The binder covered a largely helical, acidic surface of a bacterial PqqD family protein, along with a neighbouring strand and short loop. It was a nanobody (VHH) of 123 residues, numbered here sequentially along the chain, as is the target, rather than by an antibody convention. All structures and effects described below came from computation, not from experiment.

Target sequence: MAAADKIWRAHPRLAYRKLVDGGMLYDADQKQVHHFNETAALVWESCREGRSTAQIVAALAGSYAEDEGQIRTDVEEILEEFGENDLLQ

Starting binder sequence: QVQLVESGGGLVQAGGSLRLSCAASGRTLSTYPMAWFRQAPGKEREFVAAVSRSGSTNYADSVKGRFTISRDNAKNTVFLQMNSLKPEDTAVYYCAALSPLYDGYGEEDYAYWGQGTQVTVSS

Structure prediction before any mutation:
């Protein structure tokens, strides 16, 4: 799919800190702190490296026993939320 | 985006039952924990019931045993079955979806809200 080829990139201005069971992201421009759950943190970390949806799904599938279709749905919804919060380039 | 539309509210006698529906469009609800909140006149909005992605449920003490939350992911719909209704259940009922980015069940954690449906329980 053409959408699977897009590379998702985190905005370089955002400060991120990995936590034990998630992550914390500070957006100084919007004065927002995001306390990501574990799955969102993993997706964010992939976006910091610049990855396609398919690459992100594959990385998470190696870590979770869940159905790959459900993992893809979760990843896509998380990426949409990142975009809605203006966190991606 | 997720759009949520509640229906099924109305006027009902004390002791009666109503079933509220929350239809979602724009995205699949299966990835979202869902909840019902309510707001009585002059009061702050309060939590009523929640259902997780896996189907686990949680209820406010005031409705436990009387209300049942459920979801039908195939129909992209969440329900609230309200039995043994009391006048104090009178409120606007709101459907809400939790952001997939965060954990939590506080009102501030919910990203998407419906417009609400009125439930009025007369004595």
């Amino acid at each position: 799919m053409a959408a699977a080829d897009k590379i998702w990139r985190a905005h370089p201005r955002l400060a991120y800190r990995k936590l034990v069971d998630g992550g914390m992201l500070y957006d100084a421009d919007q004065k927002q702190v995001h306390h990501f759950n574990e799955t969102a943190a993993l997706v964010w970390e992939s976006c910091r490296e610049g990855r396609s949806t398919a690459q992100i799904v594959a990385a998470l599938a190696g870590s979770y026993a869940e159905d790959e279709g459900q993992i893809r749905t979760d990843v896509e919804e998380i990426l949409e939320e990142f975009g809605e919060n203006d966190l991606l380039q | 985006q997720v759009q949520l539309v509640e229906s099924g509210g109305g006027l009902v006698q004390a002791g009666g039952s109503l079933r509220l529906s929350c239809a979602a469009s724009g995205r699949t609800l299966s990835t979202y924990p869902m909840a019902w909140f309510r707001q009585a006149p002059g009061k702050e909005r309060e939590f009523v019931a929640a259902v997780s992605r896996s189907g686990s449920t949680n209820y406010a003490d005031s409705v436990k045993g009387r209300f049942t939350i459920s979801r039908d992911n195939a129909k992209n719909t969440v329900f609230l079955q309200m039995n043994s209704l009391k006048p104090e259940d009178t409120a606007v009922y709101y459907c809400a979806a939790l952001s997939p980015l965060y954990d939590g069940y506080g009102e501030e954690d919910y990203a998407y809200w419906g417009q609400g449906t009125q439930v009025t329980v007369s004595s």

Each variant was made from, and compared with, the baseline, meaning the best design obtained up to that point. The starting binder was the initial baseline.

R27→N altered a CDR1 arginine that lay against target E77 and E80 and formed salt bridges with E77 and E81. The variant was predicted to perform worse against the target than the baseline, and R27 was kept. No reliable binding mode emerged. Asparagine is short and neutral, so it probably could neither reach these glutamates nor offset their charge.

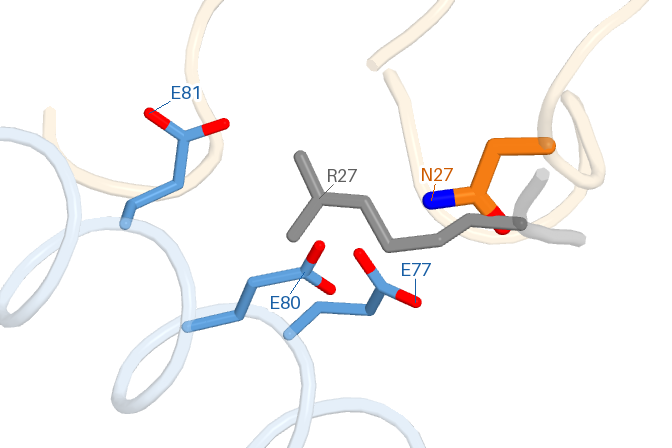
R27→N is shown beside target E77, E80 and E81, with the old side chain gray, the new one orange and target residues blue, as in all close-ups. Here and below, any dashes link polar atoms that lie close in one sampled model; a bond that most other predictions lack is treated as absent in the text.

Y102→D replaced a CDR3 tyrosine that rested on the target strand at H34, H35 and F36 and hydrogen-bonded to H34. The predictions suggested that this variant may well bind less tightly than the baseline, and it was set aside. Its position on the target was uncertain. Aspartate lacks a ring to cover these aromatic residues, and its negative charge may also have been unwelcome on an acidic target.

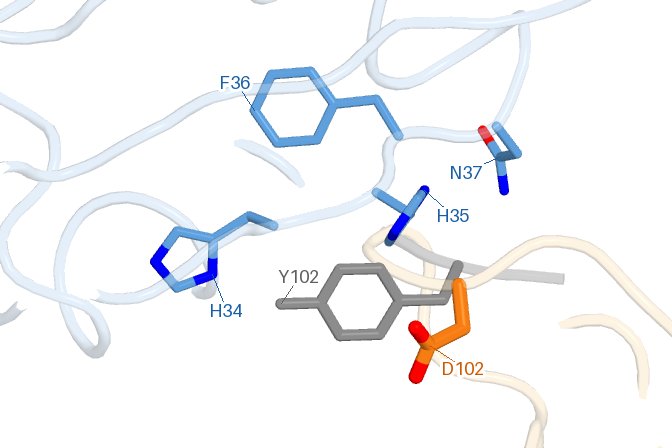
Y102→D is shown with target H34, H35, F36 and N37.

L101→F changed a CDR3 leucine that sat among target F36, A40, I78, E81 and F82, with its backbone hydrogen-bonded to N37. In the model, the mutation seemed to hurt binding, so leucine was retained. The complex could not be modelled with confidence. Although phenylalanine is also hydrophobic, its larger, rigid ring may not have fitted this mostly nonpolar pocket between strand and helices.

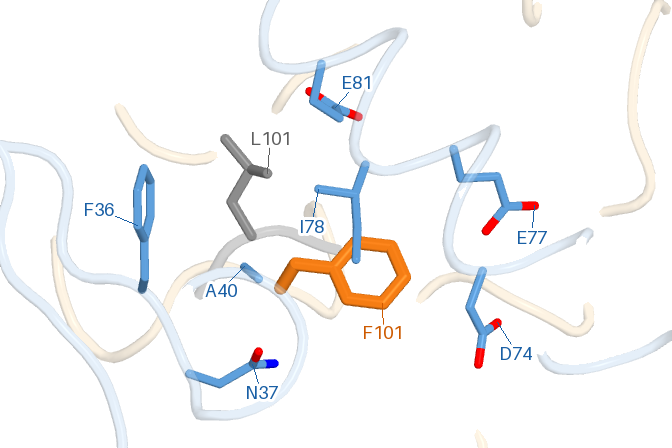
L101→F is shown with target F36, N37, A40, D74, E77, I78 and E81.

S99→H was made at a CDR3 serine that only grazed target E81. With this mutation, the binder was expected to bind worse, and the baseline stood. No dependable placement was obtained. So marginal a contact does not explain the result, though a bulky imidazole might have crowded the loop.

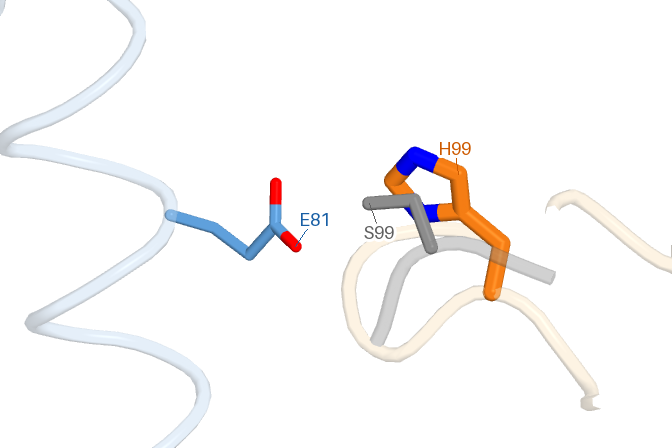
S99→H is shown next to target E81.

L101→V returned to the leucine enclosed by target F36, A40, I78, E81 and F82. Carrying it, the binder was impaired in predicted binding relative to the baseline, and the mutation was dropped. The model did not settle on a trustworthy arrangement. Valine is a carbon shorter and branches next to the backbone, so it probably filled the pocket less well.

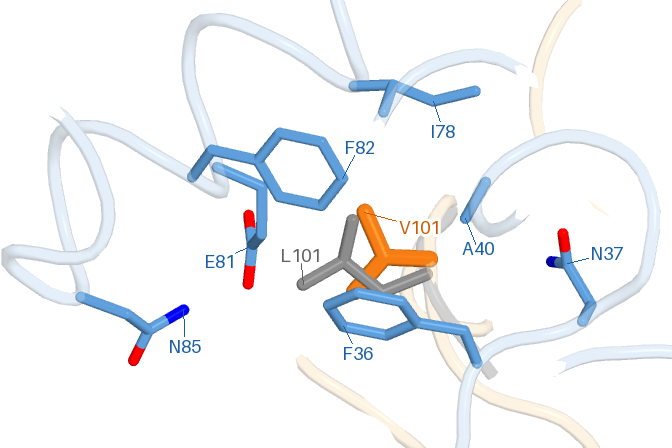
L101→V is shown with target F36, N37, A40, I78, E81, F82 and N85.

L29→F affected a CDR1 leucine that made no consistent contact with the target. Predicted binding strength seemed level with that of the baseline, and L29 was left in place. The phenylalanine likewise stayed clear of the target. Elsewhere, binder T28 came to rest on target T73, while binder Y112 lost its packing against target E81. These shifts may have cancelled out, or may simply have mattered little.

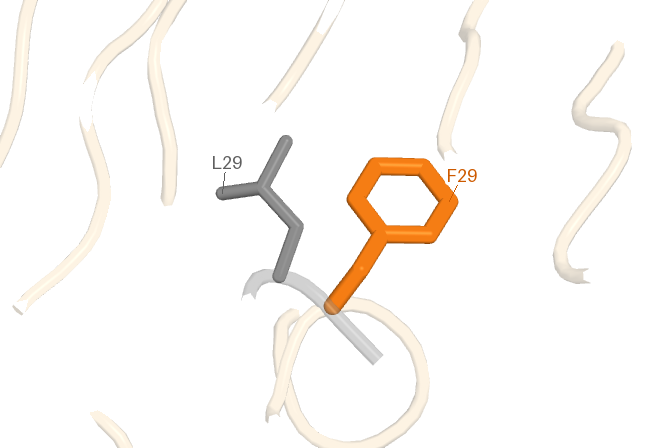
L29→F is shown with no target residue close enough to be drawn.

P100→L replaced a CDR3 proline that leaned on target E81 and made a backbone hydrogen bond to N37. Against the target, the variant was predicted to perform far better than the baseline, and it became the new baseline. L100 packed against target E77 and I78, and its backbone hydrogen-bonded to E81 as well as N37. Binder S99 gained a hydrogen bond to E81, binder R27 traded its salt bridge with E81 for one with E80, and binder Y112 let go of E81. Leucine probably helped by extending nonpolar contact along the helix. It also supplied a backbone NH, which proline lacks and which a glutamate can engage.

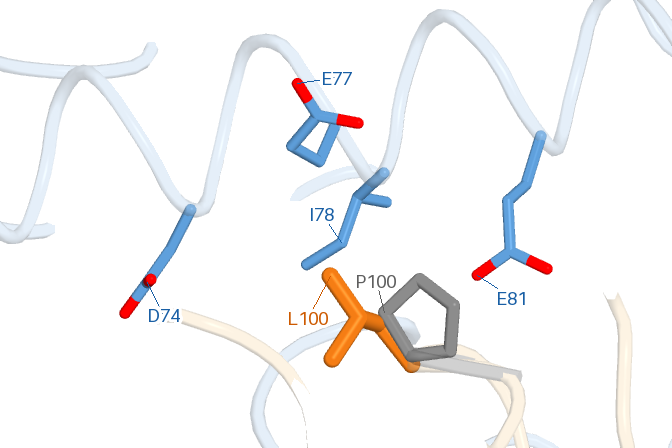
P100→L is shown with target D74, E77, I78 and E81.

D103→L, made in the binder now carrying L100, altered a CDR3 aspartate that lay against target N37. The calculations indicated that this variant may well bind far less tightly than the baseline, and it was discarded. Where it would sit remained unresolved. Leucine may have been a poor neighbour for the polar N37, or aspartate may have supported the shape of the loop, but the modest original contact does not account for so large an effect.

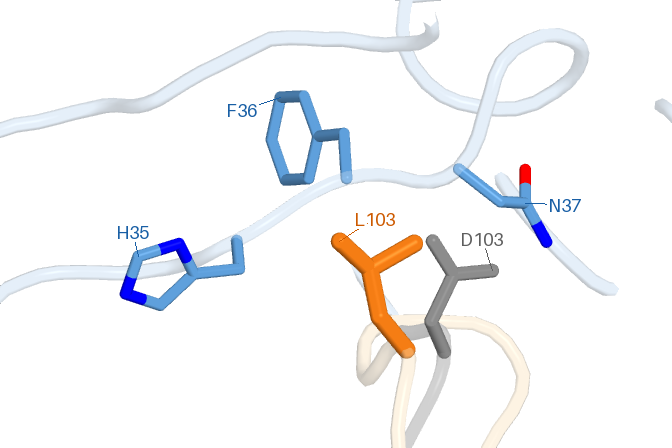
D103→L is shown with target H35, F36 and N37.

L100→S exchanged the leucine that contacted target E77 and I78 and bonded through its backbone to N37 and E81. The mutation seemed to hurt modelled binding greatly, and L100 stayed. No credible complex was produced. Serine has a backbone NH just as leucine does, so that group alone was apparently insufficient. The nonpolar side chain against the helix was probably an important part of what leucine had contributed.

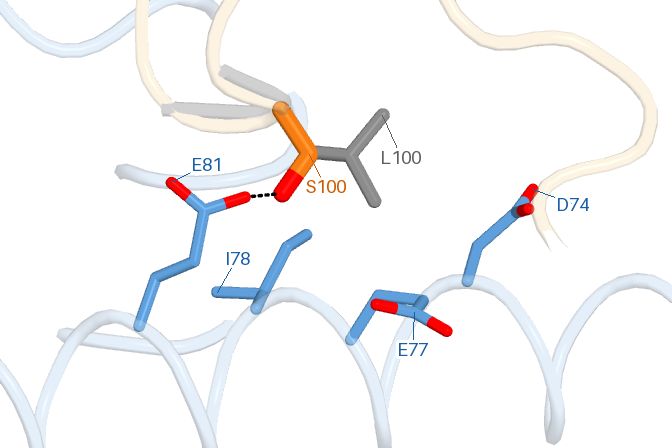
L100→S is shown with target D74, E77, I78 and E81.

L101→Y changed the leucine that, in this baseline too, occupied the pocket of target F36, A40, I78, E81 and F82 and paired its backbone with that of N37. With tyrosine there, the binder was expected to bind far worse, and the variant was not pursued. Its docking was ambiguous. The ring was probably too large, and entering the pocket could also have buried a hydroxyl without a partner.

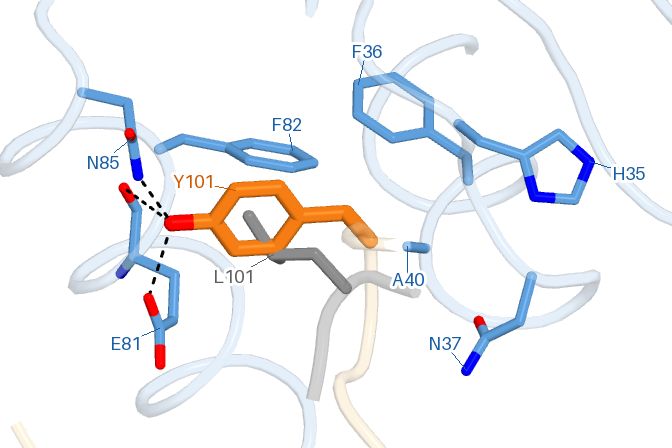
L101→Y is shown with target H35, F36, N37, A40, E81, F82 and N85.

T31→I was made at a CDR1 threonine that touched target T73. Carrying this mutation, the binder was severely impaired in predicted binding, so the baseline was unchanged. The variant could not be placed reliably. Isoleucine removes the hydroxyl and adds nonpolar bulk, which probably suited the polar, acidic surroundings poorly.

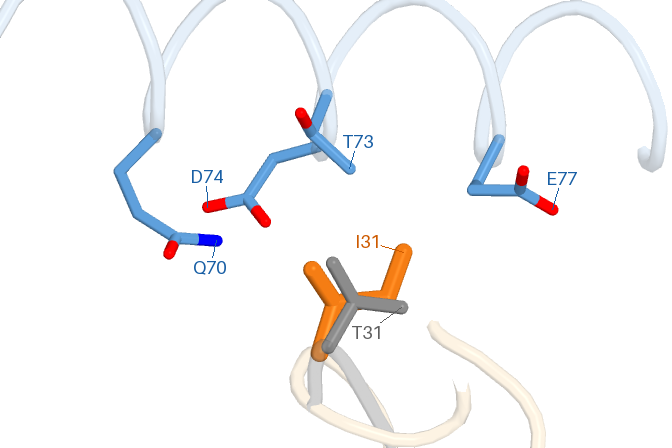
T31→I, laid onto the earlier design's pose, is shown with target Q70, T73, D74 and E77.

L101→F was tested again, now next to L100, replacing the leucine that contacted target F36, A40, I78, E81 and F82. Computed binding strength seemed far lower than for the baseline, and the mutation was again rejected. As before, no convincing binding mode was found. The change at position 100 had apparently not made room for an aromatic ring at 101.

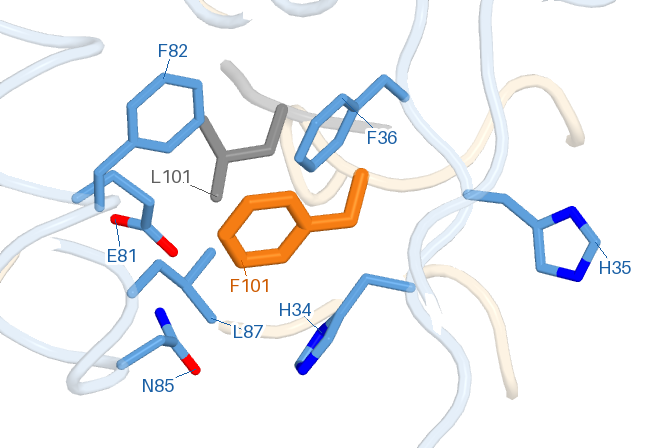
L101→F is shown with target H34, H35, F36, E81, F82, N85 and L87.

Y112→S altered a CDR3 tyrosine that, in this baseline, lay against target E84 and hydrogen-bonded to it. The variant was predicted to perform far worse than the baseline, and Y112 was preserved. Its orientation on the target was poorly defined. Serine keeps a hydroxyl but probably could not carry it as far as E84, and the missing ring may also have supported CDR3 itself.

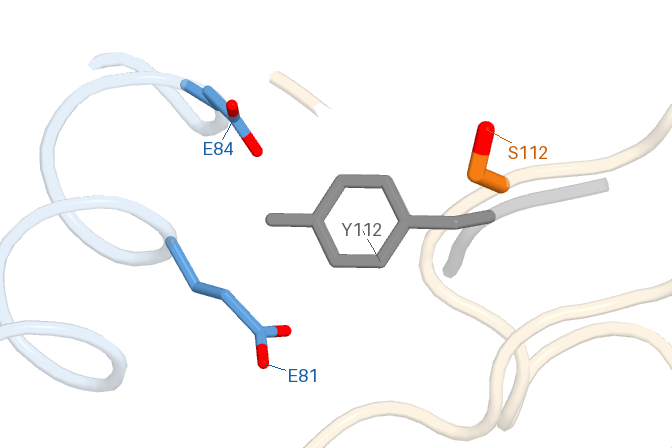
Y112→S is shown with target E81 and E84.

L101→V was also repeated next to L100, at the leucine held by target F36, A40, I78, E81 and F82 and backbone-bonded to N37. By prediction, this variant may well bind less tightly than the baseline, and leucine remained. V101 touched the same pocket residues, kept the backbone pairing and made a further backbone hydrogen bond to N37. Binder D103 gained a backbone pairing with target H35, whereas binder Y102 lost its backbone bond to N37. Touching the same residues need not mean filling the same space, and the shorter valine probably fitted more loosely.

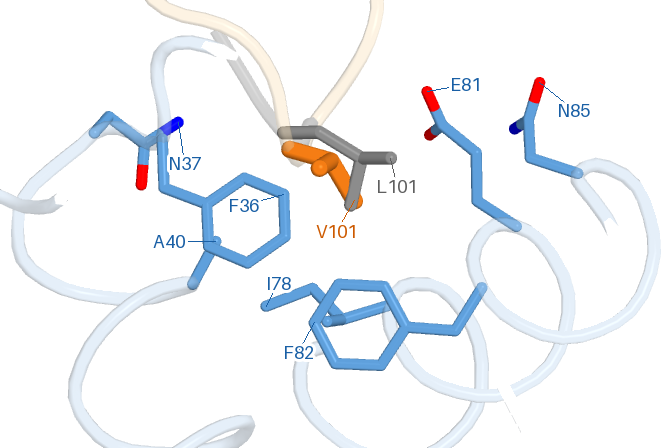
L101→V is shown with target F36, N37, A40, I78, E81, F82 and N85.

Y102→P replaced the tyrosine that covered target H34, H35 and F36, hydrogen-bonded to H34 and, in this baseline, bonded through its backbone to N37. In the predictions, the mutation seemed to hurt binding severely, and it was not adopted. No well-supported complex resulted. Like aspartate, proline removed the aromatic ring, which was probably the shared cause. It also restricts the backbone and lacks an NH, which may have disturbed the bonding to N37.

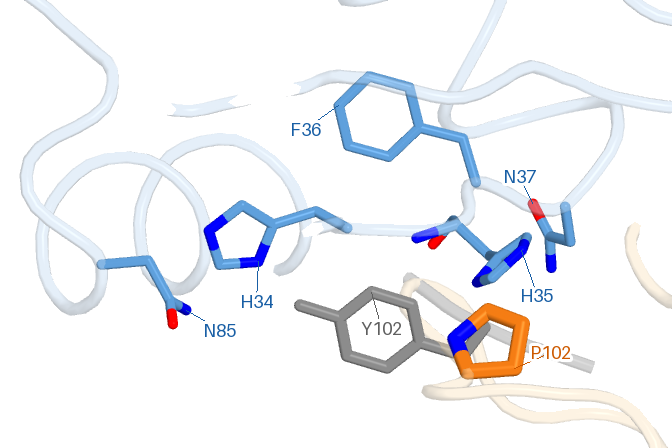
Y102→P is shown with target H34, H35, F36, N37 and N85.

T31→S changed the CDR1 threonine that rested on target T73. With this mutation, the binder was expected to bind better than the baseline, and it was carried forward. S31 hydrogen-bonded to target Q70 and D74 and packed against D74. Binder S30 also bonded to Q70, binder T28 settled on T73 and the backbone of binder Q1 bonded to E84, although binder R27 lost its salt bridge with E80. Removing the methyl group probably let the hydroxyl approach its polar partners, in keeping with the poor result for the bulkier, nonpolar isoleucine.

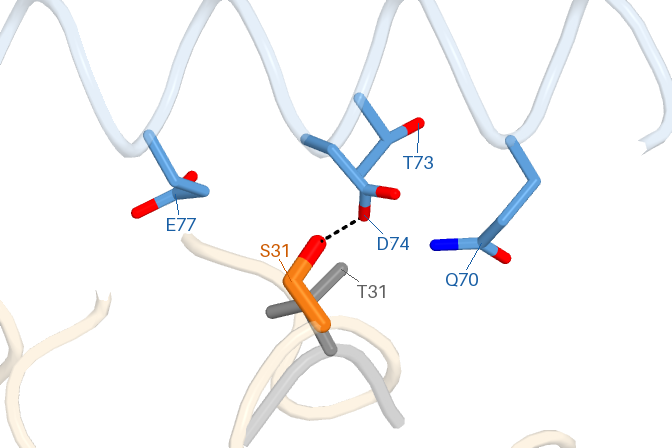
T31→S is shown with target Q70, T73, D74 and E77.

The best design overall was T31→S/P100→L. Its interface was modelled with confidence, and it was predicted to bind far better than the starting binder.

Final binder sequence: QVQLVESGGGLVQAGGSLRLSCAASGRTLSSYPMAWFRQAPGKEREFVAAVSRSGSTNYADSVKGRFTISRDNAKNTVFLQMNSLKPEDTAVYYCAALSLLYDGYGEEDYAYWGQGTQVTVSS

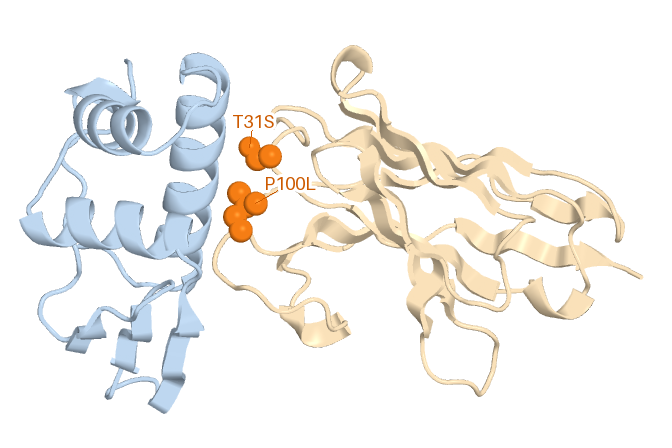
The whole final complex is shown with the target pale blue, the binder pale orange and the side chains that differ from the start as orange spheres.

Taken together, the predictions favored a hydrophobic CDR3 centre surrounded by polar contacts. Leucine was preferred at binder position 100, against target E77 and I78, and at 101, in the pocket lined by F36, A40, I78 and F82, with the backbone of both bonded to N37. Tyrosine was favored at 102, over target H34 to F36, and at 112, beside E81 and E84. Along the acidic helix, the predictions favored arginine at 27 near target E77 and a small hydroxyl side chain at 31 for Q70 and D74. Binder Y32 bonded to target E77 and binder R53 formed salt bridges with E66 and D74, but neither was varied. The substitutions to avoid were aromatic rings or the shorter valine at 101, proline or serine at 100, loss of either ring at 102 or 112, loss of the charge and reach at 27, added bulk at 31 or 99, and leucine in place of D103.